Client: The target is a bacterial peptide deformylase, with this sequence: MLQIQTGKSNKILRGKADPVKKIDASVKKLIKEMVKVMLEKNGVGLAAPQVASSTRVIVARMNVGTENEIIVSMINPEIVYFSDEKVECEEGCLSLPDLWGDVVRSKEIIVRFLTEKASPMTLKLSDFNAKIIQHEVDHLDGVLFADKAKNLHKKKETEETQAA

The starting minibinder is: QRRRSRKPIFELESEEYKIYIYPAEGDEDGSQLWIIVEGGRGDAEGKLKIVIQFVKDALSATKNPENKELYREILERLEEALEEVKRRR

Backbone model:
Amino acid sequence: MLQIQTGKSNKILRGKADPVKKIDASVKKLIKEMVKVMLEKNGVGLAAPQVASSTRVIVARMNVGTENEIIVSMINPEIVYFSDEKVECEEGCLSLPDLWGDVVRSKEIIVRFLTEKASPMTLKLSDFNAKIIQHEVDHLDGVLFADKAKNLHKKKETEETQAA
Amino acid sequence: QRRRSRKPIFELESEEYKIYIYPAEGDEDGSQLWIIVEGGRGDAEGKLKIVIQFVKDALSATKNPENKELYREILERLEEALEEVKRRR
Repeated sequence: MLQIQTGKSNKILRGKADPVKKIDASVKKLIKEMVKVMLEKNGVGLAAPQVASSTRVIVARMNVGTENEIIVSMINPEIVYFSDEKVECEEGCLSLPDLWGDVVRSKEIIVRFLTEKASPMTLKLSDFNAKIIQHEVDHLDGVLFADKAKNLHKKKETEETQAA
Repeated sequence: QRRRSRKPIFELESEEYKIYIYPAEGDEDGSQLWIIVEGGRGDAEGKLKIVIQFVKDALSATKNPENKELYREILERLEEALEEVKRRR
């Protein structure tokens, strides 16, 4: 199982991840392992830098908490629209253990990405789904939620922990 | 300059898709949706599976009987498309 990178100053977490140029077996294996780690750690999302891969790949649980949850893997994701309407929610991150804070995010986004089969896809997402993707895409640019949060504080992880 | 409700509340198409759907905006008990997808080559099956799950989620969430009926009809058409794609492989 891949190891989670931690720390606000971790060089891999703070770097800018590189686009995937060829979706090959290694990229597909990375995605499979990322999904595994995300689920083992009770995360709702994960970005490749968090597992020491400086590539623009994220995985996320969409529709969390419903029976219609689905895991979506996004290669070279790009948010092409951020709504003016914002929402503020508590966030945590698997790479910043026990750290929580309130972050303002766009309520709606449009994200473009490639599927594992190298086919383009565009989704318009709202609320928690949109929040997760914004958090994970930030990781690809070396931005951690703590950079944007207010009321940063420590608390121990619980079953209610839904970090990325 | 667009207003609230956009148009679709479905579509579909083919030659590797377009789809669409919509309204979420103010939500008013549509209980989400949006989607889009558009063209591109390949992975019709993967794309359809994702869209289907989002529509199922909205179907489970909405309390509006008219939306429930509409979403069921949308799902039927999406699942037929998925089966068609699977047969072509």

Consultant: All the structures and binding outcomes we discuss are model predictions, and none is a measurement.

Client: Would K47L with R89Q in the binder be a gain or a loss for binding?

Consultant: A predicted loss, so the starting design remains the incumbent, our best so far. Binder K47, in the first helix, hydrogen-bonds to target S119 and the backbone of P120 while resting against M121. R89 has no lasting contact. The candidate cannot be placed reliably on the target. Leucine's inability to form those bonds is a plausible cause, though neither substitution is tested alone.

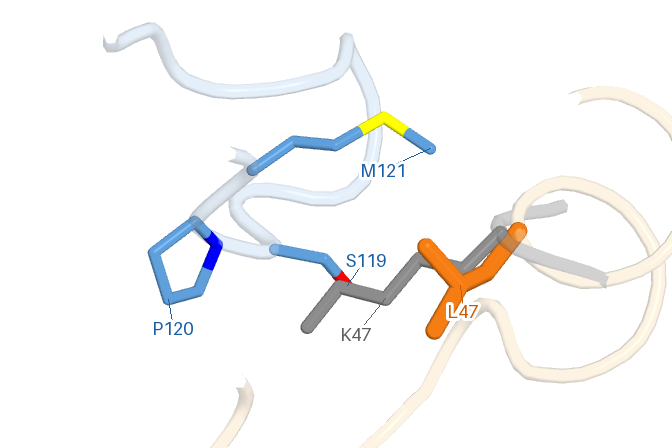
Binder K47L beside target S119, P120 and M121, with the old side chain gray, the new one orange and target residues blue. Each close-up shows one of several predicted models, with close polar atoms joined by dashes; the text follows the consensus of the predictions, so the two can differ.

Client: What's the binding outcome of I36V?

Consultant: No meaningful predicted shift, and the incumbent stays. Binder loop residue I36 lies against target I110, T122 and K124, whereas the shorter valine reaches only T122. The extra reach apparently matters little.

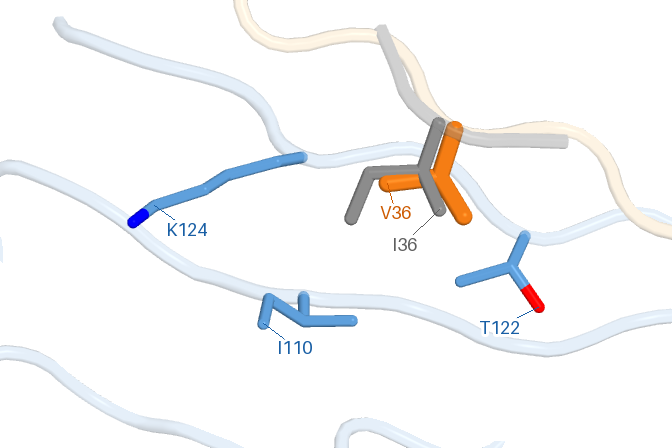
Binder I36V with target I110, T122 and K124.

Client: Is it true that E25L with D57N would leave binding unaffected?

Consultant: No, predicted binding rises, and this candidate becomes the incumbent. Binder E25, in a loop, grazes target E108, while leucine makes no consistent contact. On the helix, D57 hydrogen-bonds to target T66 and touches N63 and N68. Asparagine, which can donate as well as accept, adds a hydrogen bond to N63. That bond may help, as may shedding negative charge near E108, but the credit cannot be divided.

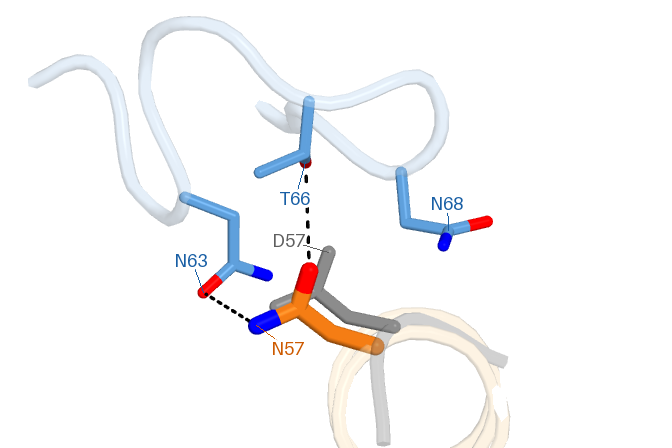
Binder D57N with target N63, T66 and N68.

Client: Is the variant with I50L and F54Y a weaker or stronger partner?

Consultant: Much weaker, the prediction suggests, so we keep neither. These binder helix residues cover a hydrophobic patch on the target, I50 against V72 and M121, and F54 against M62 and L125. The candidate has no dependable bound arrangement. Leucine branches differently and tyrosine adds a polar hydroxyl, so either could upset a close, greasy fit.

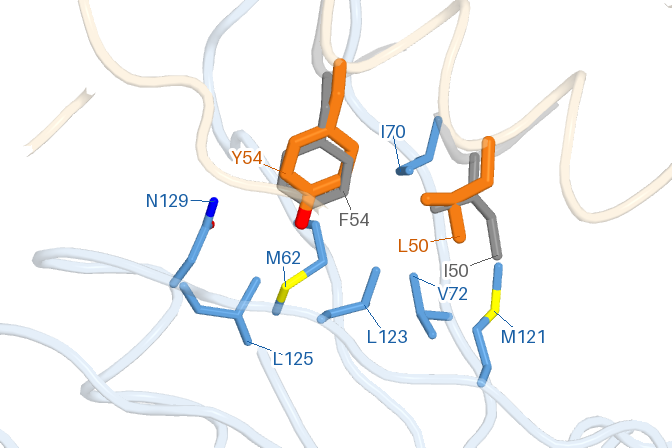
Binder I50L and F54Y with target M62, I70, V72, M121, L123, L125 and N129.

Client: Can you tell me how binding shifts, if at all, with I35A and Q53K?

Consultant: It shifts upward in the model, giving a new incumbent. Binder position 35 hydrogen-bonds to target K124 backbone to backbone, which alanine does too. Helix residue Q53 touches target I70 and bonds to the backbone of N68; lysine drops the bond but lies along both residues. Its charge may suit the target's nearby E67 and E69, although no salt bridge appears. Binder F54 also reaches target L123, while W34, V37 and G42 lose contact with target E108, M121 and S119, respectively. Either substitution could be responsible.

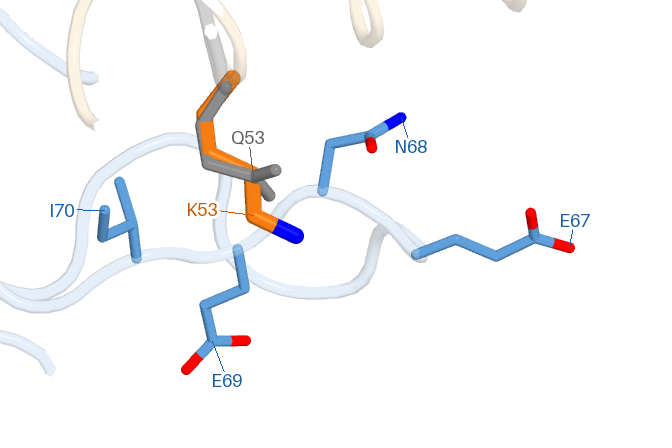
Binder Q53K with target E67, N68, E69 and I70.

Client: Would I50R with F54Y be a gain or a loss?

Consultant: A large predicted loss, and the incumbent stands. Binder I50 and F54 cover target V72, M121, M62, L123 and L125, but the candidate finds no trustworthy placement. Burying arginine's charge there would probably be costly. However, F54Y is shared with the earlier pair, so tyrosine could account for both results.

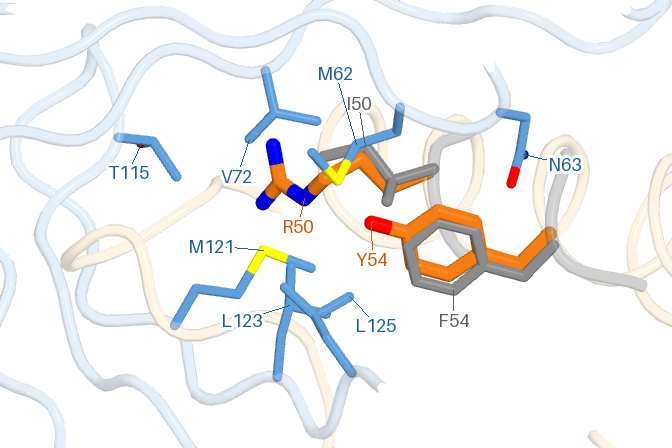
Binder I50R and F54Y, overlaid on the earlier design's pose, with target M62, N63, V72, T115, M121, L123 and L125.

Client: What's the outcome of V37I with N57L?

Consultant: A reduction in predicted binding, so both are dropped. Binder loop residue V37 has a backbone hydrogen bond with target T122, while isoleucine merely touches it. N57 hydrogen-bonds to target N63 and T66 and meets N68, but leucine only rests on N63. Binder F54 also loses target L123. The missing hydrogen bonds at either site could explain the decline.

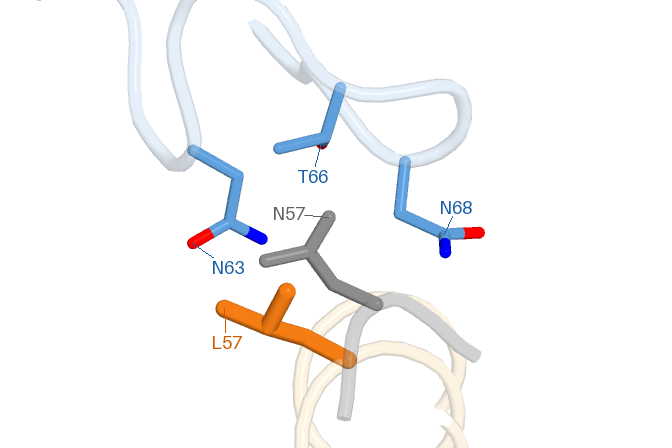
Binder N57L with target N63, T66 and N68.

Client: Is it true that R41E with F54A would leave binding unchanged?

Consultant: No, computed binding drops sharply, and the incumbent remains. Binder loop residue R41 bonds to target S119 through its backbone, and F54 sits against M62, L123 and L125. The candidate's position on the target is unresolved. Removing the ring probably leaves a hydrophobic gap, though the charge reversal at 41 may contribute.

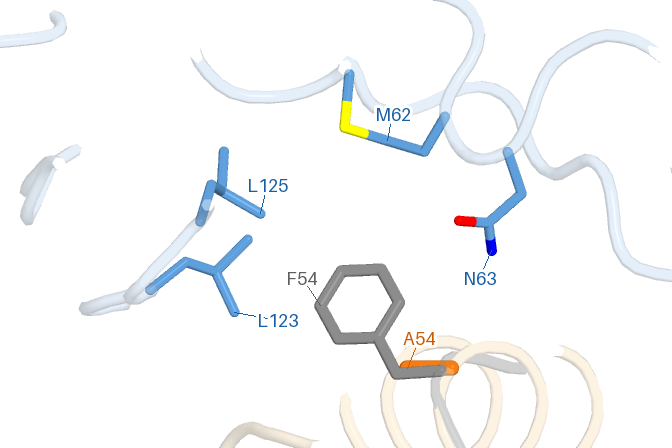
Binder F54A, overlaid on the earlier design's pose, with target M62, N63, L123 and L125.

Client: Is the K53R variant a weaker or stronger partner?

Consultant: Apparently neither, as modelled, so lysine stays. Both binder side chains lie against target N68 and I70. Arginine adds a hydrogen bond to the backbone of E69 without evident benefit, suggesting that either long, positive residue serves here.

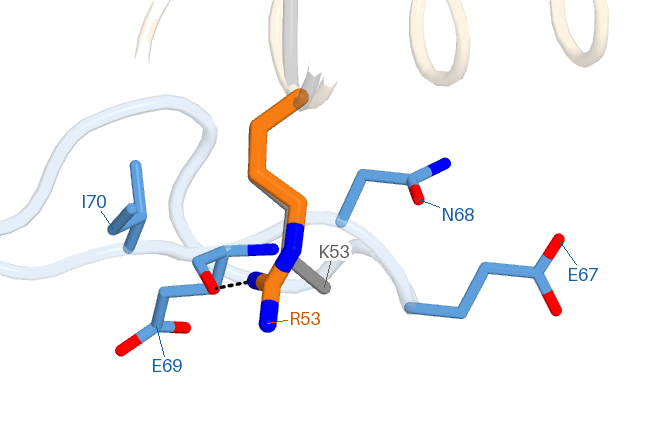
Binder K53R with target E67, N68, E69 and I70.

Client: How does binding shift, if at all, with R41Y and K56E?

Consultant: The prediction shifts downward, leaving the incumbent in place. Tyrosine at binder position 41 leans on target P120 but lacks the backbone bond to S119, which binder D43 now touches. Helix residue K56 rests against target N68, whereas glutamate hardly reaches it. The lost bond could matter, as could bringing negative charge toward the target's acidic loop.

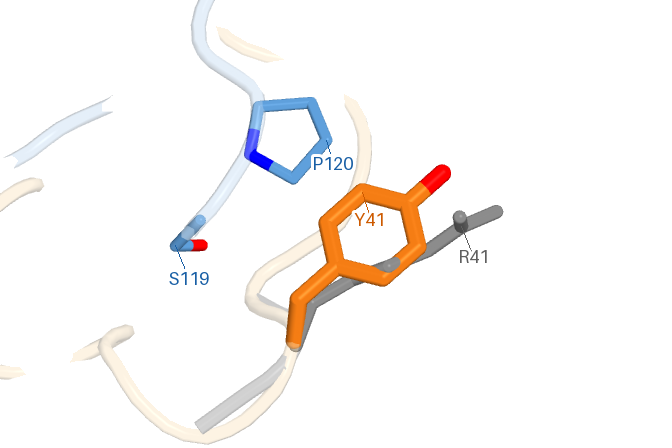
Binder R41Y with target S119 and P120.

Client: Would I50A be a gain or a loss?

Consultant: A large loss in the model, so isoleucine stays. Binder I50 fits against target V72 and M121, while alanine only brushes I70. The binder shifts position, and its F54 loses target L123. As a lone substitution, this implicates position 50 directly: its hydrophobic bulk seems to seat the helix.

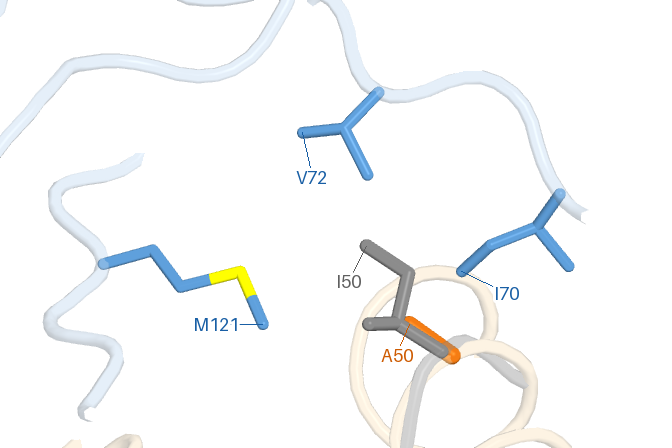
Binder I50A with target I70, V72 and M121.

Client: What's the binding outcome of W34N?

Consultant: A predicted improvement, making this candidate the incumbent. Binder loop residue W34 spreads over target K124, L125, S126 and N129 and hydrogen-bonds to S126. Asparagine still touches K124 and L125, and bonds to both the side chain and backbone of S126. Binder Q32 also gains a bond to that backbone, although F54 loses target L123. Well-placed polar groups seem more useful here than a large ring.

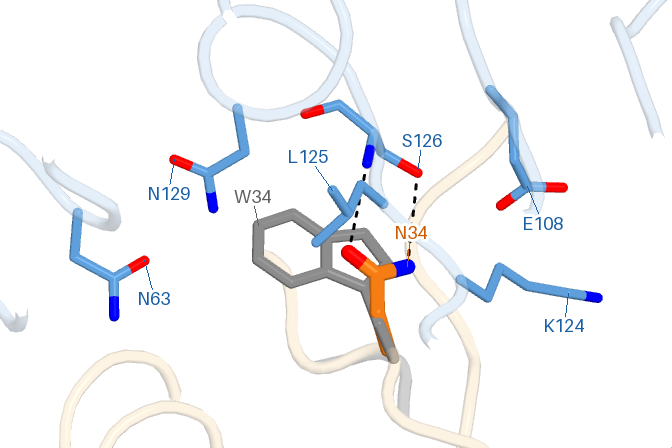
Binder W34N with target N63, E108, K124, L125, S126 and N129.

Client: Is it true that A24V with R41L would leave binding unaffected?

Consultant: No, predicted binding falls steeply, and we carry neither forward. Binder loop position 24 only skims the target either way, near E108 and S126 as alanine, and E108 and K124 as valine. Leucine at 41 retains the backbone bond to target S119 but loses arginine's contact with P120. Binder L25 also leaves target E85, while Q32 and G40 lose their bonds to target S126 and S119. The loops may be disturbed more widely, by either substitution.

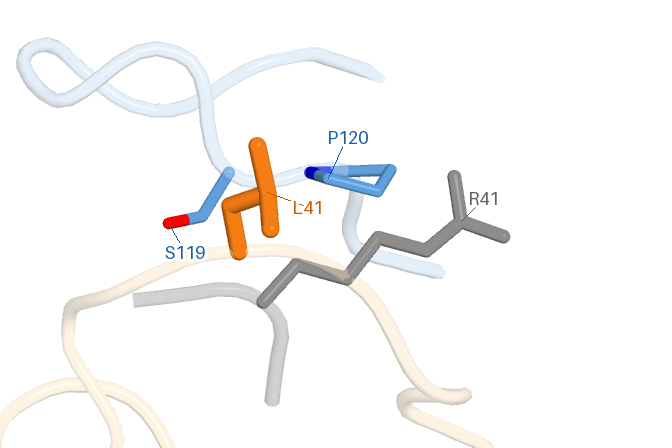
Binder R41L with target S119 and P120.

Client: Is the R2D variant a weaker or stronger partner?

Consultant: Stronger, according to the model, and it becomes the incumbent. Neither arginine nor aspartate at this spot near the binder's N-terminus stays in contact with the target, so the contacts don't explain the gain.

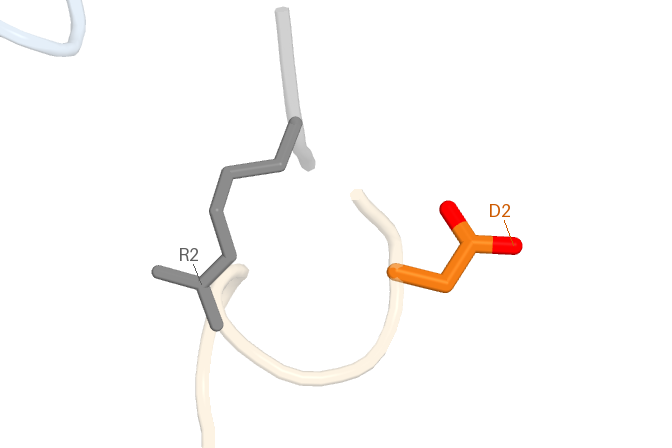
Binder R2D, with the old binder overlaid on the new pose and no target residue close enough to draw.

Client: Can you tell me how binding shifts, if at all, with Q1M?

Consultant: It doesn't shift appreciably in the prediction, so glutamine stays. Neither residue makes a lasting target contact from the binder's tip, which fits that result.

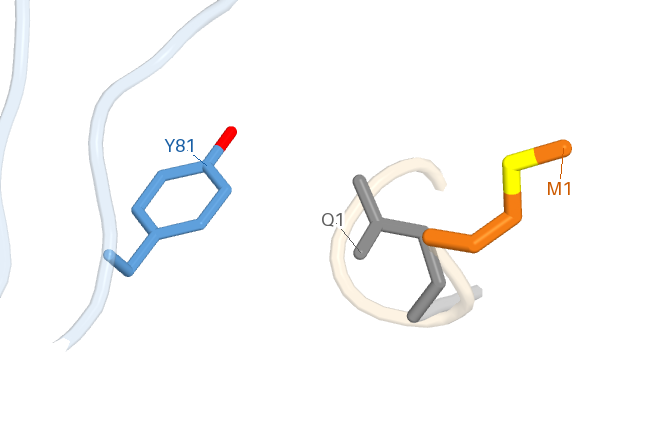
Binder Q1M with target Y81.

Client: Which design is best overall?

Consultant: The incumbent carrying R2D, E25L, W34N, I35A, Q53K and D57N. Its predicted binding is far better than the starting design's, and its interface is modelled with confidence. Its sequence is: QDRRSRKPIFELESEEYKIYIYPALGDEDGSQLNAIVEGGRGDAEGKLKIVIKFVKNALSATKNPENKELYREILERLEEALEEVKRRR

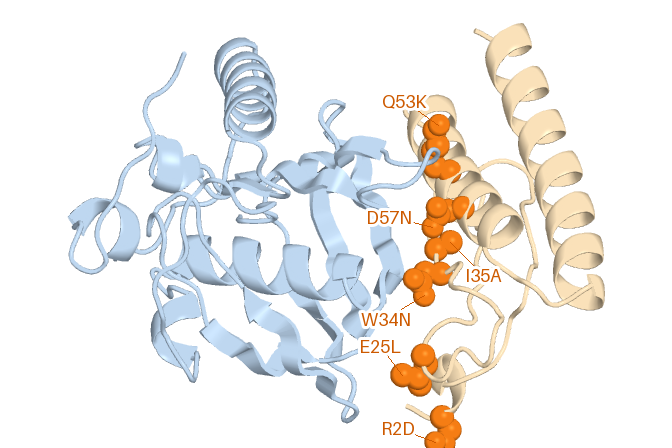
The final complex, with the target pale blue, the binder pale orange and side chains that differ from the start as orange spheres.

Client: What does this target want from a binder?

Consultant: The predictions favor a hydrophobic core on the binder helix, with I50 against target V72 and M121, and F54 against M62 and L125. Around it, they favor K47 bonding to target S119 and P120, a long positive residue at 53 along N68 and I70, and asparagine at 57 beside N63 and T66.

They also favor a binder segment that follows the target's strand. Backbone bonds from A35 and V37 hold target K124 and T122, isoleucine or valine serves at 36, and a compact, polar N34 bonds to S126. In the final model, binder G40 and R41 also bond to target S119, D43 bonds to T115, and R6 forms a salt bridge with E108, though G40, D43 and R6 are never varied.

The clearest thing to avoid is shrinking I50 to alanine. Replacing F54 or R41, or putting leucine at 47 or 57, also accompanies weaker predicted binding, but always alongside another substitution, so those warnings are less certain.